Q: What is the starting design, and how does it sit?

A: It is a nanobody against a SWIM-type domain-containing protein from Nocardiaceae.

Target: MVSASQPAAFGSTPWGKDWVRRVEPLAVTRPNPMLPRARGLVRNDAVVVEHNEIGQFRCVVSAGKKVETVIISLPRFTATEGKSVLCVLAHHPPSGASSGDLPDEVHAELVSRKMAPVPETVDTSCTCSGRVEPCLHATAATYAISLITDQTPAIALAVRGVDVLAATASNTLPPRWRLIDSLDSAAFFG

Starting nanobody: QVQLVESGGGSVQAGGSLRLSCVASGDNIRRYAFGWFRQAPGKEREGVAALLAGYRFAYYADSVKGRFTVSLDNAKNTVYLQMNSLKPEDTALYYCAASDDRSAWYVYPELYDYWGQGTQVTVSA

Folding the sequences together gives this model.
Amino acid sequence: MVSASQPAAFGSTPWGKDWVRRVEPLAVTRPNPMLPRARGLVRNDAVVVEHNEIGQFRCVVSAGKKVETVIISLPRFTATEGKSVLCVLAHHPPSGASSGDLPDEVHAELVSRKMAPVPETVDTSCTCSGRVEPCLHATAATYAISLITDQTPAIALAVRGVDVLAATASNTLPPRWRLIDSLDSAAFFG
Amino acid sequence: QVQLVESGGGSVQAGGSLRLSCVASGDNIRRYAFGWFRQAPGKEREGVAALLAGYRFAYYADSVKGRFTVSLDNAKNTVYLQMNSLKPEDTALYYCAASDDRSAWYVYPELYDYWGQGTQVTVSA
Repeated sequence: MVSASQPAAFGSTPWGKDWVRRVEPLAVTRPNPMLPRARGLVRNDAVVVEHNEIGQFRCVVSAGKKVETVIISLPRFTATEGKSVLCVLAHHPPSGASSGDLPDEVHAELVSRKMAPVPETVDTSCTCSGRVEPCLHATAATYAISLITDQTPAIALAVRGVDVLAATASNTLPPRWRLIDSLDSAAFFG
Repeated sequence: QVQLVESGGGSVQAGGSLRLSCVASGDNIRRYAFGWFRQAPGKEREGVAALLAGYRFAYYADSVKGRFTVSLDNAKNTVYLQMNSLKPEDTALYYCAASDDRSAWYVYPELYDYWGQGTQVTVSA
């Protein structure tokens, strides 16, 4: 029996597939043995992903006896883009049991409006200073994020500064200031 | 349904450390978000940290970043809050909570349906 700690396939939704594509280029000519190793780290709970700051994932990766930190930085949505994202969310009410479940149609519409959740500009660094880019740890962090955004797409928008709870206020009783403050100030202070 | 029991509170001098434990009993605890909250006398309950248990995603409030660490021991069904470099401002009744809502990493109390009884943390100057 597979344990509850084992993840589903990576990139099972468009949300997570955006992340998988960063480490699995379309023109792959031969197997990359780093990829199964990186996926194994995620499946063994060796990667903890933290979202402490808007525009950044901080990932703690345990490989053997070494612990490395991977920083993945993304630009925040501008105030104008954030308003557009909220508009898209308002036209696609949640379909899942969790308020963090976003329909794939939201992803498709964001891409069509040139507001893809994973932008072209993504900076990655790792404390390991390895010879290979991306290193094993950055690759594992990317797979962990792909799994997280597959299962909780709202995190893909939160890292860019958009609070999905503000957009779905009718399903919860959050503070009334939430929409105005959380789009710009809460996401900024985060 | 999940039931939560906190322990590990106590008194410590500023600069000290404590580890809080939250034992979760119930089916499939990895499906929950776990949150740590605290309430000082005369203040509103505030979110401290959260962990999405199924895929190890963690969130921390600004006031505790770099000092507190949340973790899960699957074998013991226990969520931990390691609190280092404690300050008198950390004095509060600390609560463990759980939610079915994966957006609960924002640690809004309204998103949490299951609560422990709380454990007191006191940090003297």

All structures and outcomes here are computed, not measured. Numbering runs sequentially along each chain, not by an antibody scheme. The binder's CDR2 pairs backbone to backbone with the target strand at Val49 and His51, while its CDR3 lies against the target's Ser98–Asp101 loop and the region from Gln151 to Leu165.

Q: The first trial changes the binder's Tyr55Val, in CDR2. The tyrosine rests on target Ile148 and Gln151. What happens?

A: The predicted effect is positive, making this the current lead. Valine keeps those contacts and adds target Leu147, so a compact hydrophobic group may suit this helix better.

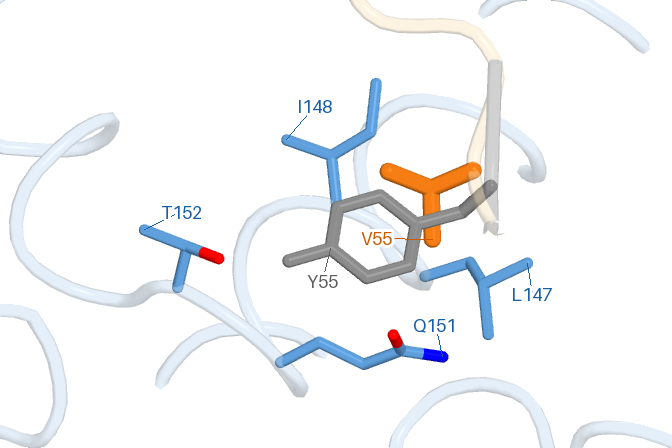
Tyr55Val near target Leu147, Ile148 and Gln151, with old side chains gray, new ones orange and target residues blue. The close-ups each come from a single predicted structure, whose polar contacts are dashed; the text counts only contacts that most of the models share.

Q: What about Ala58Val/Tyr106Arg? Ala58 pairs with the target strand, and CDR3's Tyr106 touches target Leu165 and hydrogen-bonds to Asp163.

A: The pair is predicted to bind more tightly and becomes the current lead. The pose shifts. Val58 loses the backbone bond to target His51 but packs against Val48 and Glu50, while Arg106 forms a salt bridge with Asp163. Either could explain the gain.

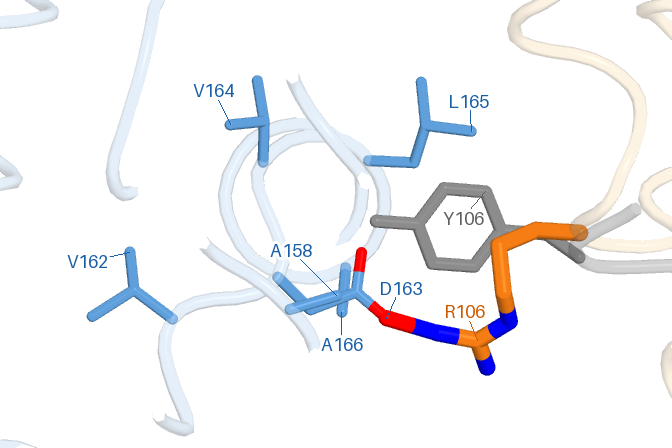
Tyr106Arg near target Asp163 and Leu165.

Q: And Gly54Arg/Trp105Ile? Gly54 has no stable contact, and Trp105 lies on target Ile155 and Ala158.

A: It scores about level with the current lead, which stays. In a shifted pose, Arg54 hydrogen-bonds to target Gln151, and Ile105 keeps only Ile155. A gain may offset a loss.

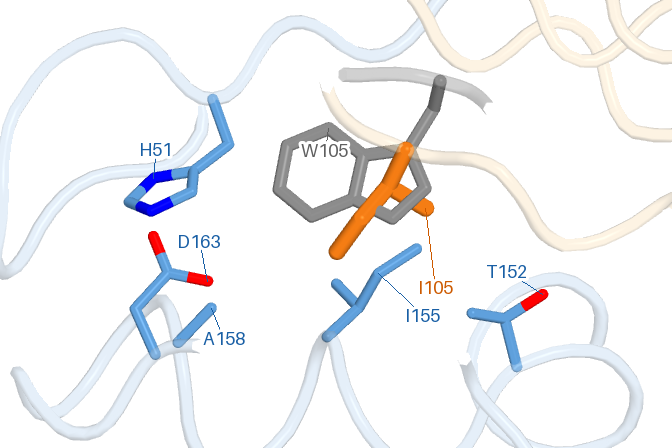
Trp105Ile near target Ile155 and Ala158.

Q: Next is Leu52Gln/Val58Ile. Leu52 grazes target Thr152 and Ile155, while Val58 sits on Val48 and Glu50.

A: This brings a predicted gain, and both changes enter the current lead. Gln52 hydrogen-bonds to target Gln151 and Thr152. Ile58 packs on Val48 and restores the backbone bond to His51, possibly improving the strand pairing.

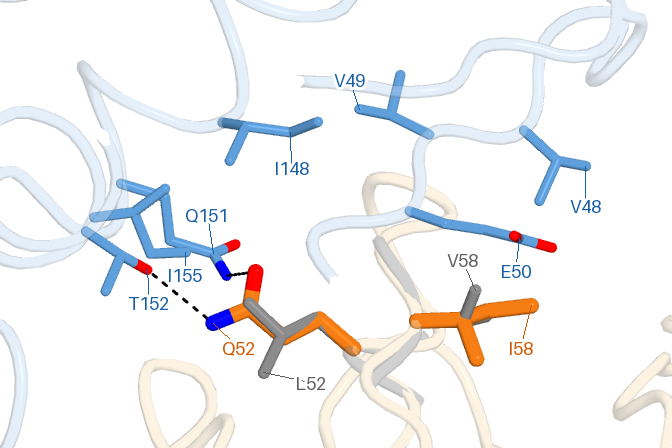
Val58Ile and Leu52Gln near target Val48, Val49, Gln151 and Thr152.

Q: How does Asp101Ser/Arg106Ile fare? The binder's Asp101 hydrogen-bonds to target Ser98 and Ser99, and Arg106 bridges to Asp163.

A: It scores far below the current lead and is dropped. The pose moves, Ser101 only brushes target Ser98, and Ile106 has no lasting contact. Removing these polar anchors probably loosens CDR3, though their shares are unknown.

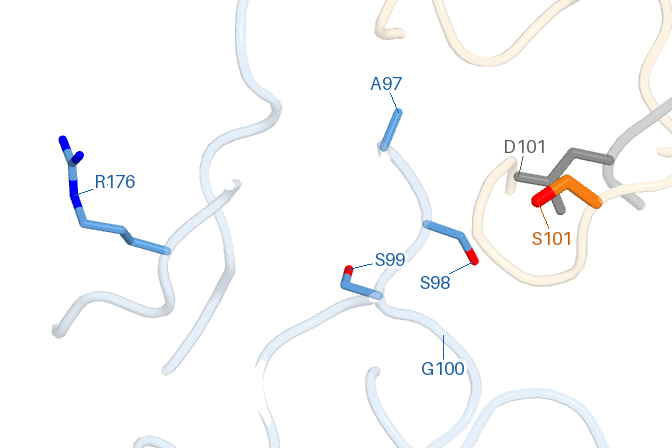
Asp101Ser near target Ser98 and Ser99.

Q: What of Gln52Leu alone, reverting the residue that bonds to target Gln151 and Thr152?

A: It is predicted to be harmless but no improvement, so Gln52 stays. Leucine makes only glancing contact, while the binder's Ser103 picks up bonds to those same residues. This suggests Ile58 supplied most of the earlier gain.

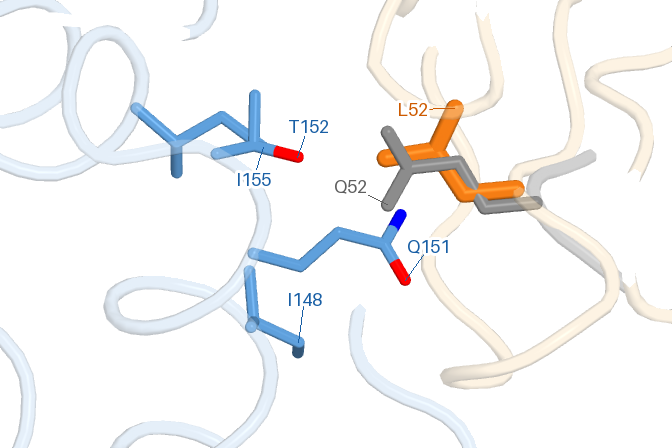
Gln52Leu near target Gln151, Thr152 and Ile155.

Q: And Ser103Thr? This CDR3 serine hydrogen-bonds to target Ser98 and the Gly100 backbone, and touches Thr152.

A: The predicted effect is neutral, and serine is retained. Threonine keeps the Gly100 bond and packs against target Gly100, Gln151 and Thr152. Apparently there is room for a methyl beside the hydroxyl.

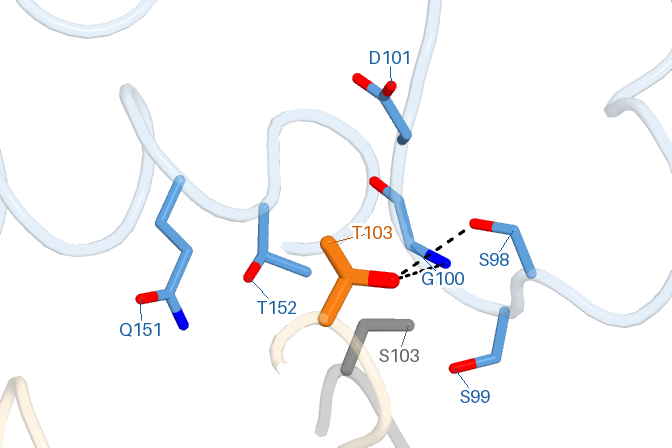
Ser103Thr near target Gly100, Gln151 and Thr152.

Q: What comes of Phe57Trp/Asp101Tyr? The binder's Phe57 nestles among target Val49, His51, Phe57, Ile148 and Ile155, while its Asp101 holds the serine loop.

A: A large predicted loss, so neither is kept. Trp57 retains its neighbors except the target's Phe57, and Tyr101 loses the bonds to Ser98 and Ser99. That lost anchor is a plausible cause, but tryptophan's bulk could also matter.

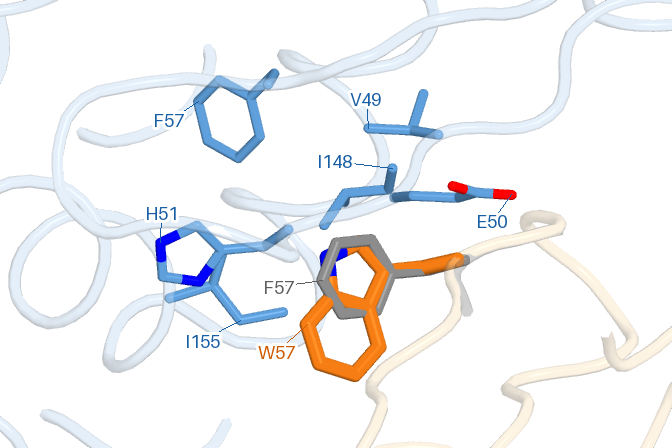
Phe57Trp near target Val49, His51, Phe57 and Ile155.

Q: Then Gln52Ile/Ser103Ala? Gln52 bonds to target Gln151 and Thr152, and Ser103 to Ser98 and Gly100.

A: This is predicted to bind far more weakly, and the current lead stands. Neither new side chain can hydrogen-bond, and both only skim the target. The binder's Arg102 also loses its backbone bond to target Gln151. With no hydroxyl at 103, perhaps nothing compensates for losing glutamine.

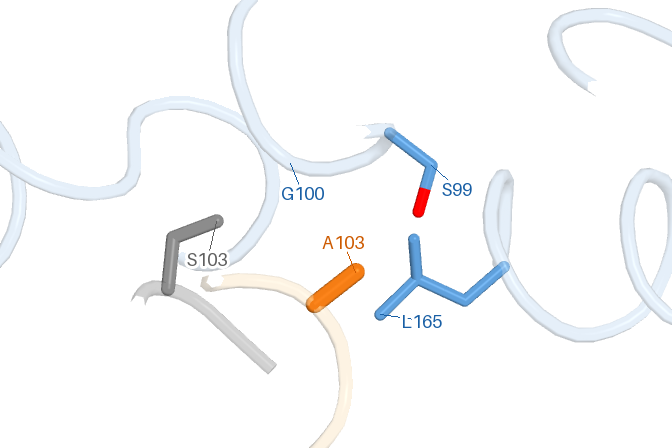
Ser103Ala near target Ser99 and Gly100, with the old binder overlaid on the new pose.

Q: What if Ser103Asp replaces that hydroxyl, bonded to target Ser98 and Gly100, with an acid?

A: The predicted effect is negative, so it is set aside. Aspartate bonds to the backbone of target Ser99 and Gly100, but the binder's Asp101 loses its bonds to Ser99, and Gln52 its bond to Thr152. The new bonds seem to come at their neighbors' expense.

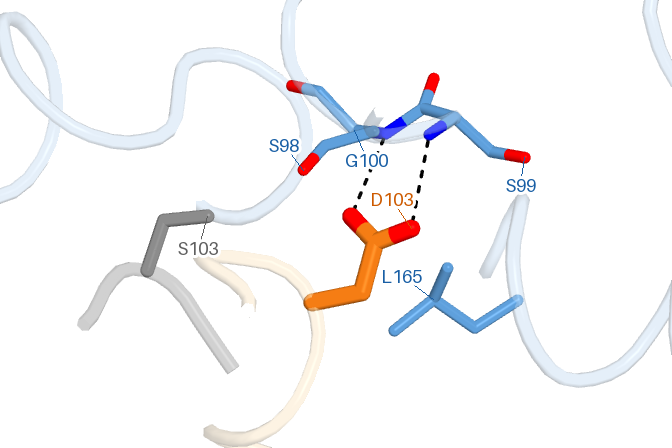
Ser103Asp near target Ser99, Gly100 and Leu165, with the old binder overlaid on the new pose.

Q: Back in CDR2, what about Arg56His? The arginine forms a salt bridge with target Asp45, packs on Val48 and pairs with the Val49 backbone.

A: Predicted binding is about unchanged, and arginine remains. Histidine keeps the packing and pairing and hydrogen-bonds to target Asp45, so a full positive charge looks optional here.

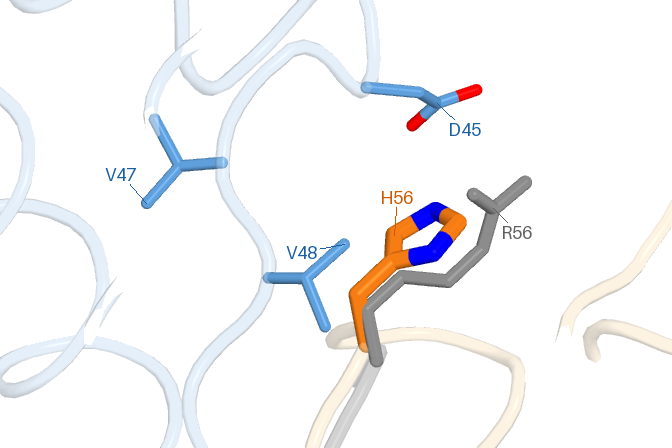
Arg56His near target Asp45 and Val48.

Q: And Phe57Leu/Ile58Lys? The binder's Phe57 fills the pocket between strand and helices, and Ile58 rests on target Val48.

A: Together they are predicted to be very harmful and are discarded. Lys58 preserves the backbone pairing and Val48 contact, but Leu57 no longer reaches target His51, Phe57 or Ile155. An underfilled pocket is a likely reason, although lysine may contribute.

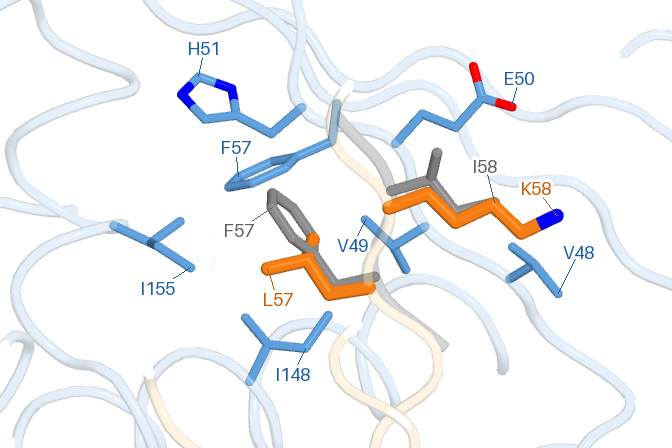
Phe57Leu and Ile58Lys near target Val48, Val49, His51 and Ile155.

Q: How about Ser103Ile/Trp105Val? Ser103 bonds to the target loop, and Trp105 now spans target His51, Thr152, Ile155, Ala158 and Asp163.

A: The predicted loss is large, leaving the current lead in place. The pose shifts, Ile103 touches target Gly100 without bonding, and Val105 scarcely reaches Ile155. Losing the hydroxyl and the broad ring together probably unseats CDR3.

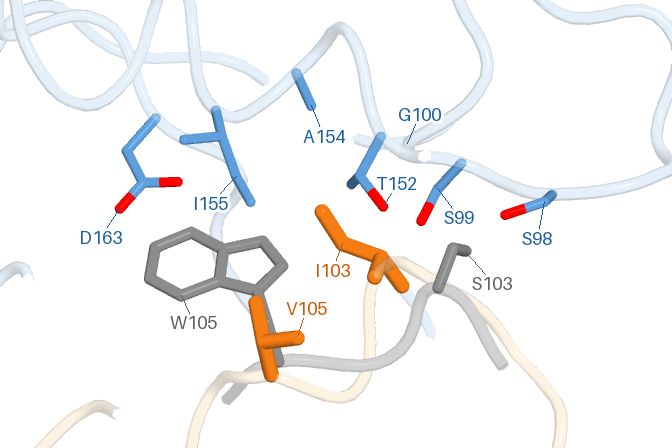
Ser103Ile and Trp105Val near target Gly100, Thr152 and Ile155.

Q: What does Ser103Glu do, in place of the serine bonded to target Ser98 and Gly100?

A: It scores far below the current lead and is not adopted. Glutamate lies against target Ser99 and Gly100 without hydrogen-bonding, and the binder's Gln52, Asp101 and Arg102 all lose bonds. A long, charged side chain appears to fit this spot poorly.

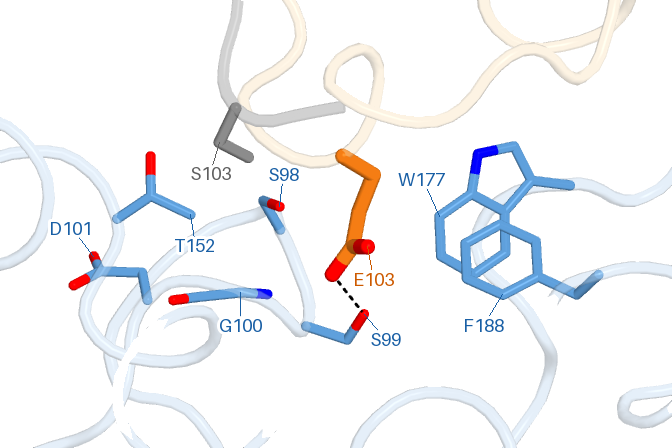
Ser103Glu near target Ser99, Gly100 and Asp101.

Q: And Gln52Leu/Ser103Ile, where the old residues bond to target Gln151 and Thr152, and to Ser98 and Gly100, respectively?

A: The pair is predicted to bind more weakly and is not kept. Leu52 makes only faint contact, and Ile103 packs on target Ser99, Gly100 and Leu165 without bonding. Since Gln52Leu alone is neutral, Ile103 is implicated, at least alongside leucine.

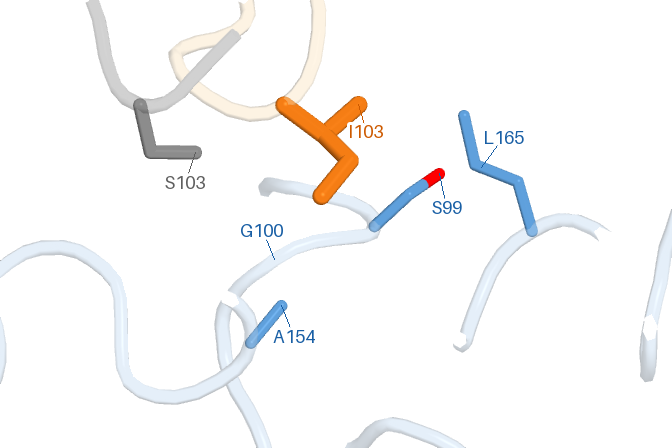
Ser103Ile near target Ser99, Gly100 and Leu165, with the old binder overlaid on the new pose.

Q: What about Arg30Val/Arg106Met? CDR1's Arg30 forms a salt bridge with target Asp45, and Arg106 with Asp163.

A: There is a predicted loss, so both arginines stay. Val30 falls out of contact, Met106 keeps only target Leu165, and the binder's Asn74 loses its bond to Asp45. Charge pairing probably matters at one or both sites.

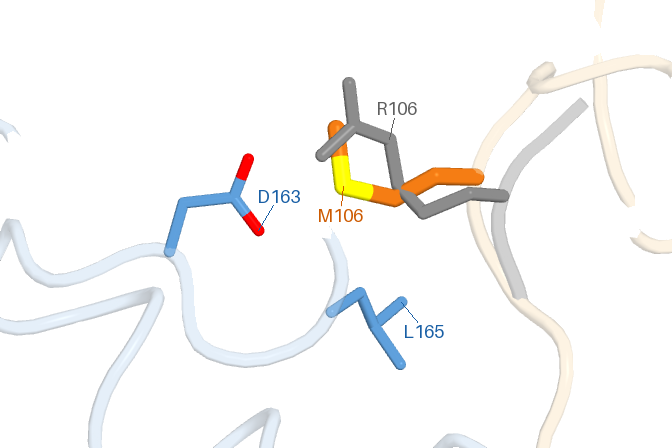
Arg106Met near target Asp163 and Leu165.

Q: Which design is best overall?

A: The one carrying Leu52Gln/Tyr55Val/Ala58Ile/Tyr106Arg. It is predicted to bind far more tightly than the start, with a confidently modelled interface.

Final nanobody: QVQLVESGGGSVQAGGSLRLSCVASGDNIRRYAFGWFRQAPGKEREGVAALQAGVRFIYYADSVKGRFTVSLDNAKNTVYLQMNSLKPEDTALYYCAASDDRSAWRVYPELYDYWGQGTQVTVSA

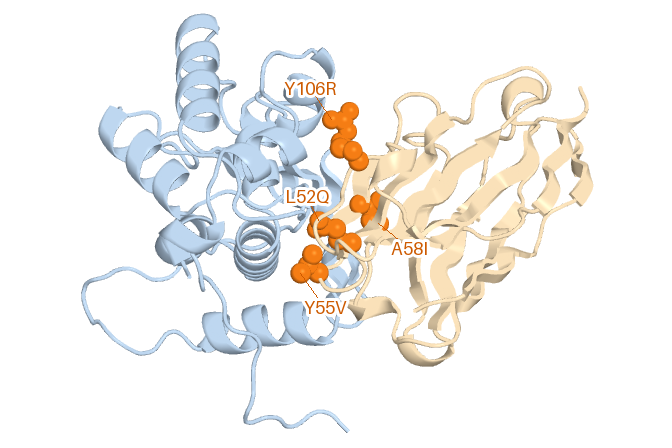
The final complex, with the target pale blue, the binder pale orange and side chains that differ from the start as orange spheres.

Q: What does this target want from a binder?

A: In CDR2, the predictions favor backbone pairing with the target's Val49–His51 strand, a compact hydrophobic residue at 55, phenylalanine at 57 and isoleucine at 58. Position 52 accepts glutamine or leucine, and 56 arginine or histidine.

In CDR3, they favor aspartate at 101 and a small hydroxyl-bearing residue at 103 against the target's serine loop, with tryptophan at 105 covering Ile155. Arginines at 106 and 30 pair with target Asp163 and Asp45. Support for 30, 57, 101, 105 and 106 comes only from combined changes.

The predictions argue against acids or isoleucine at 103, against shrinking 57 while placing lysine at 58, and against stripping several polar anchors at once.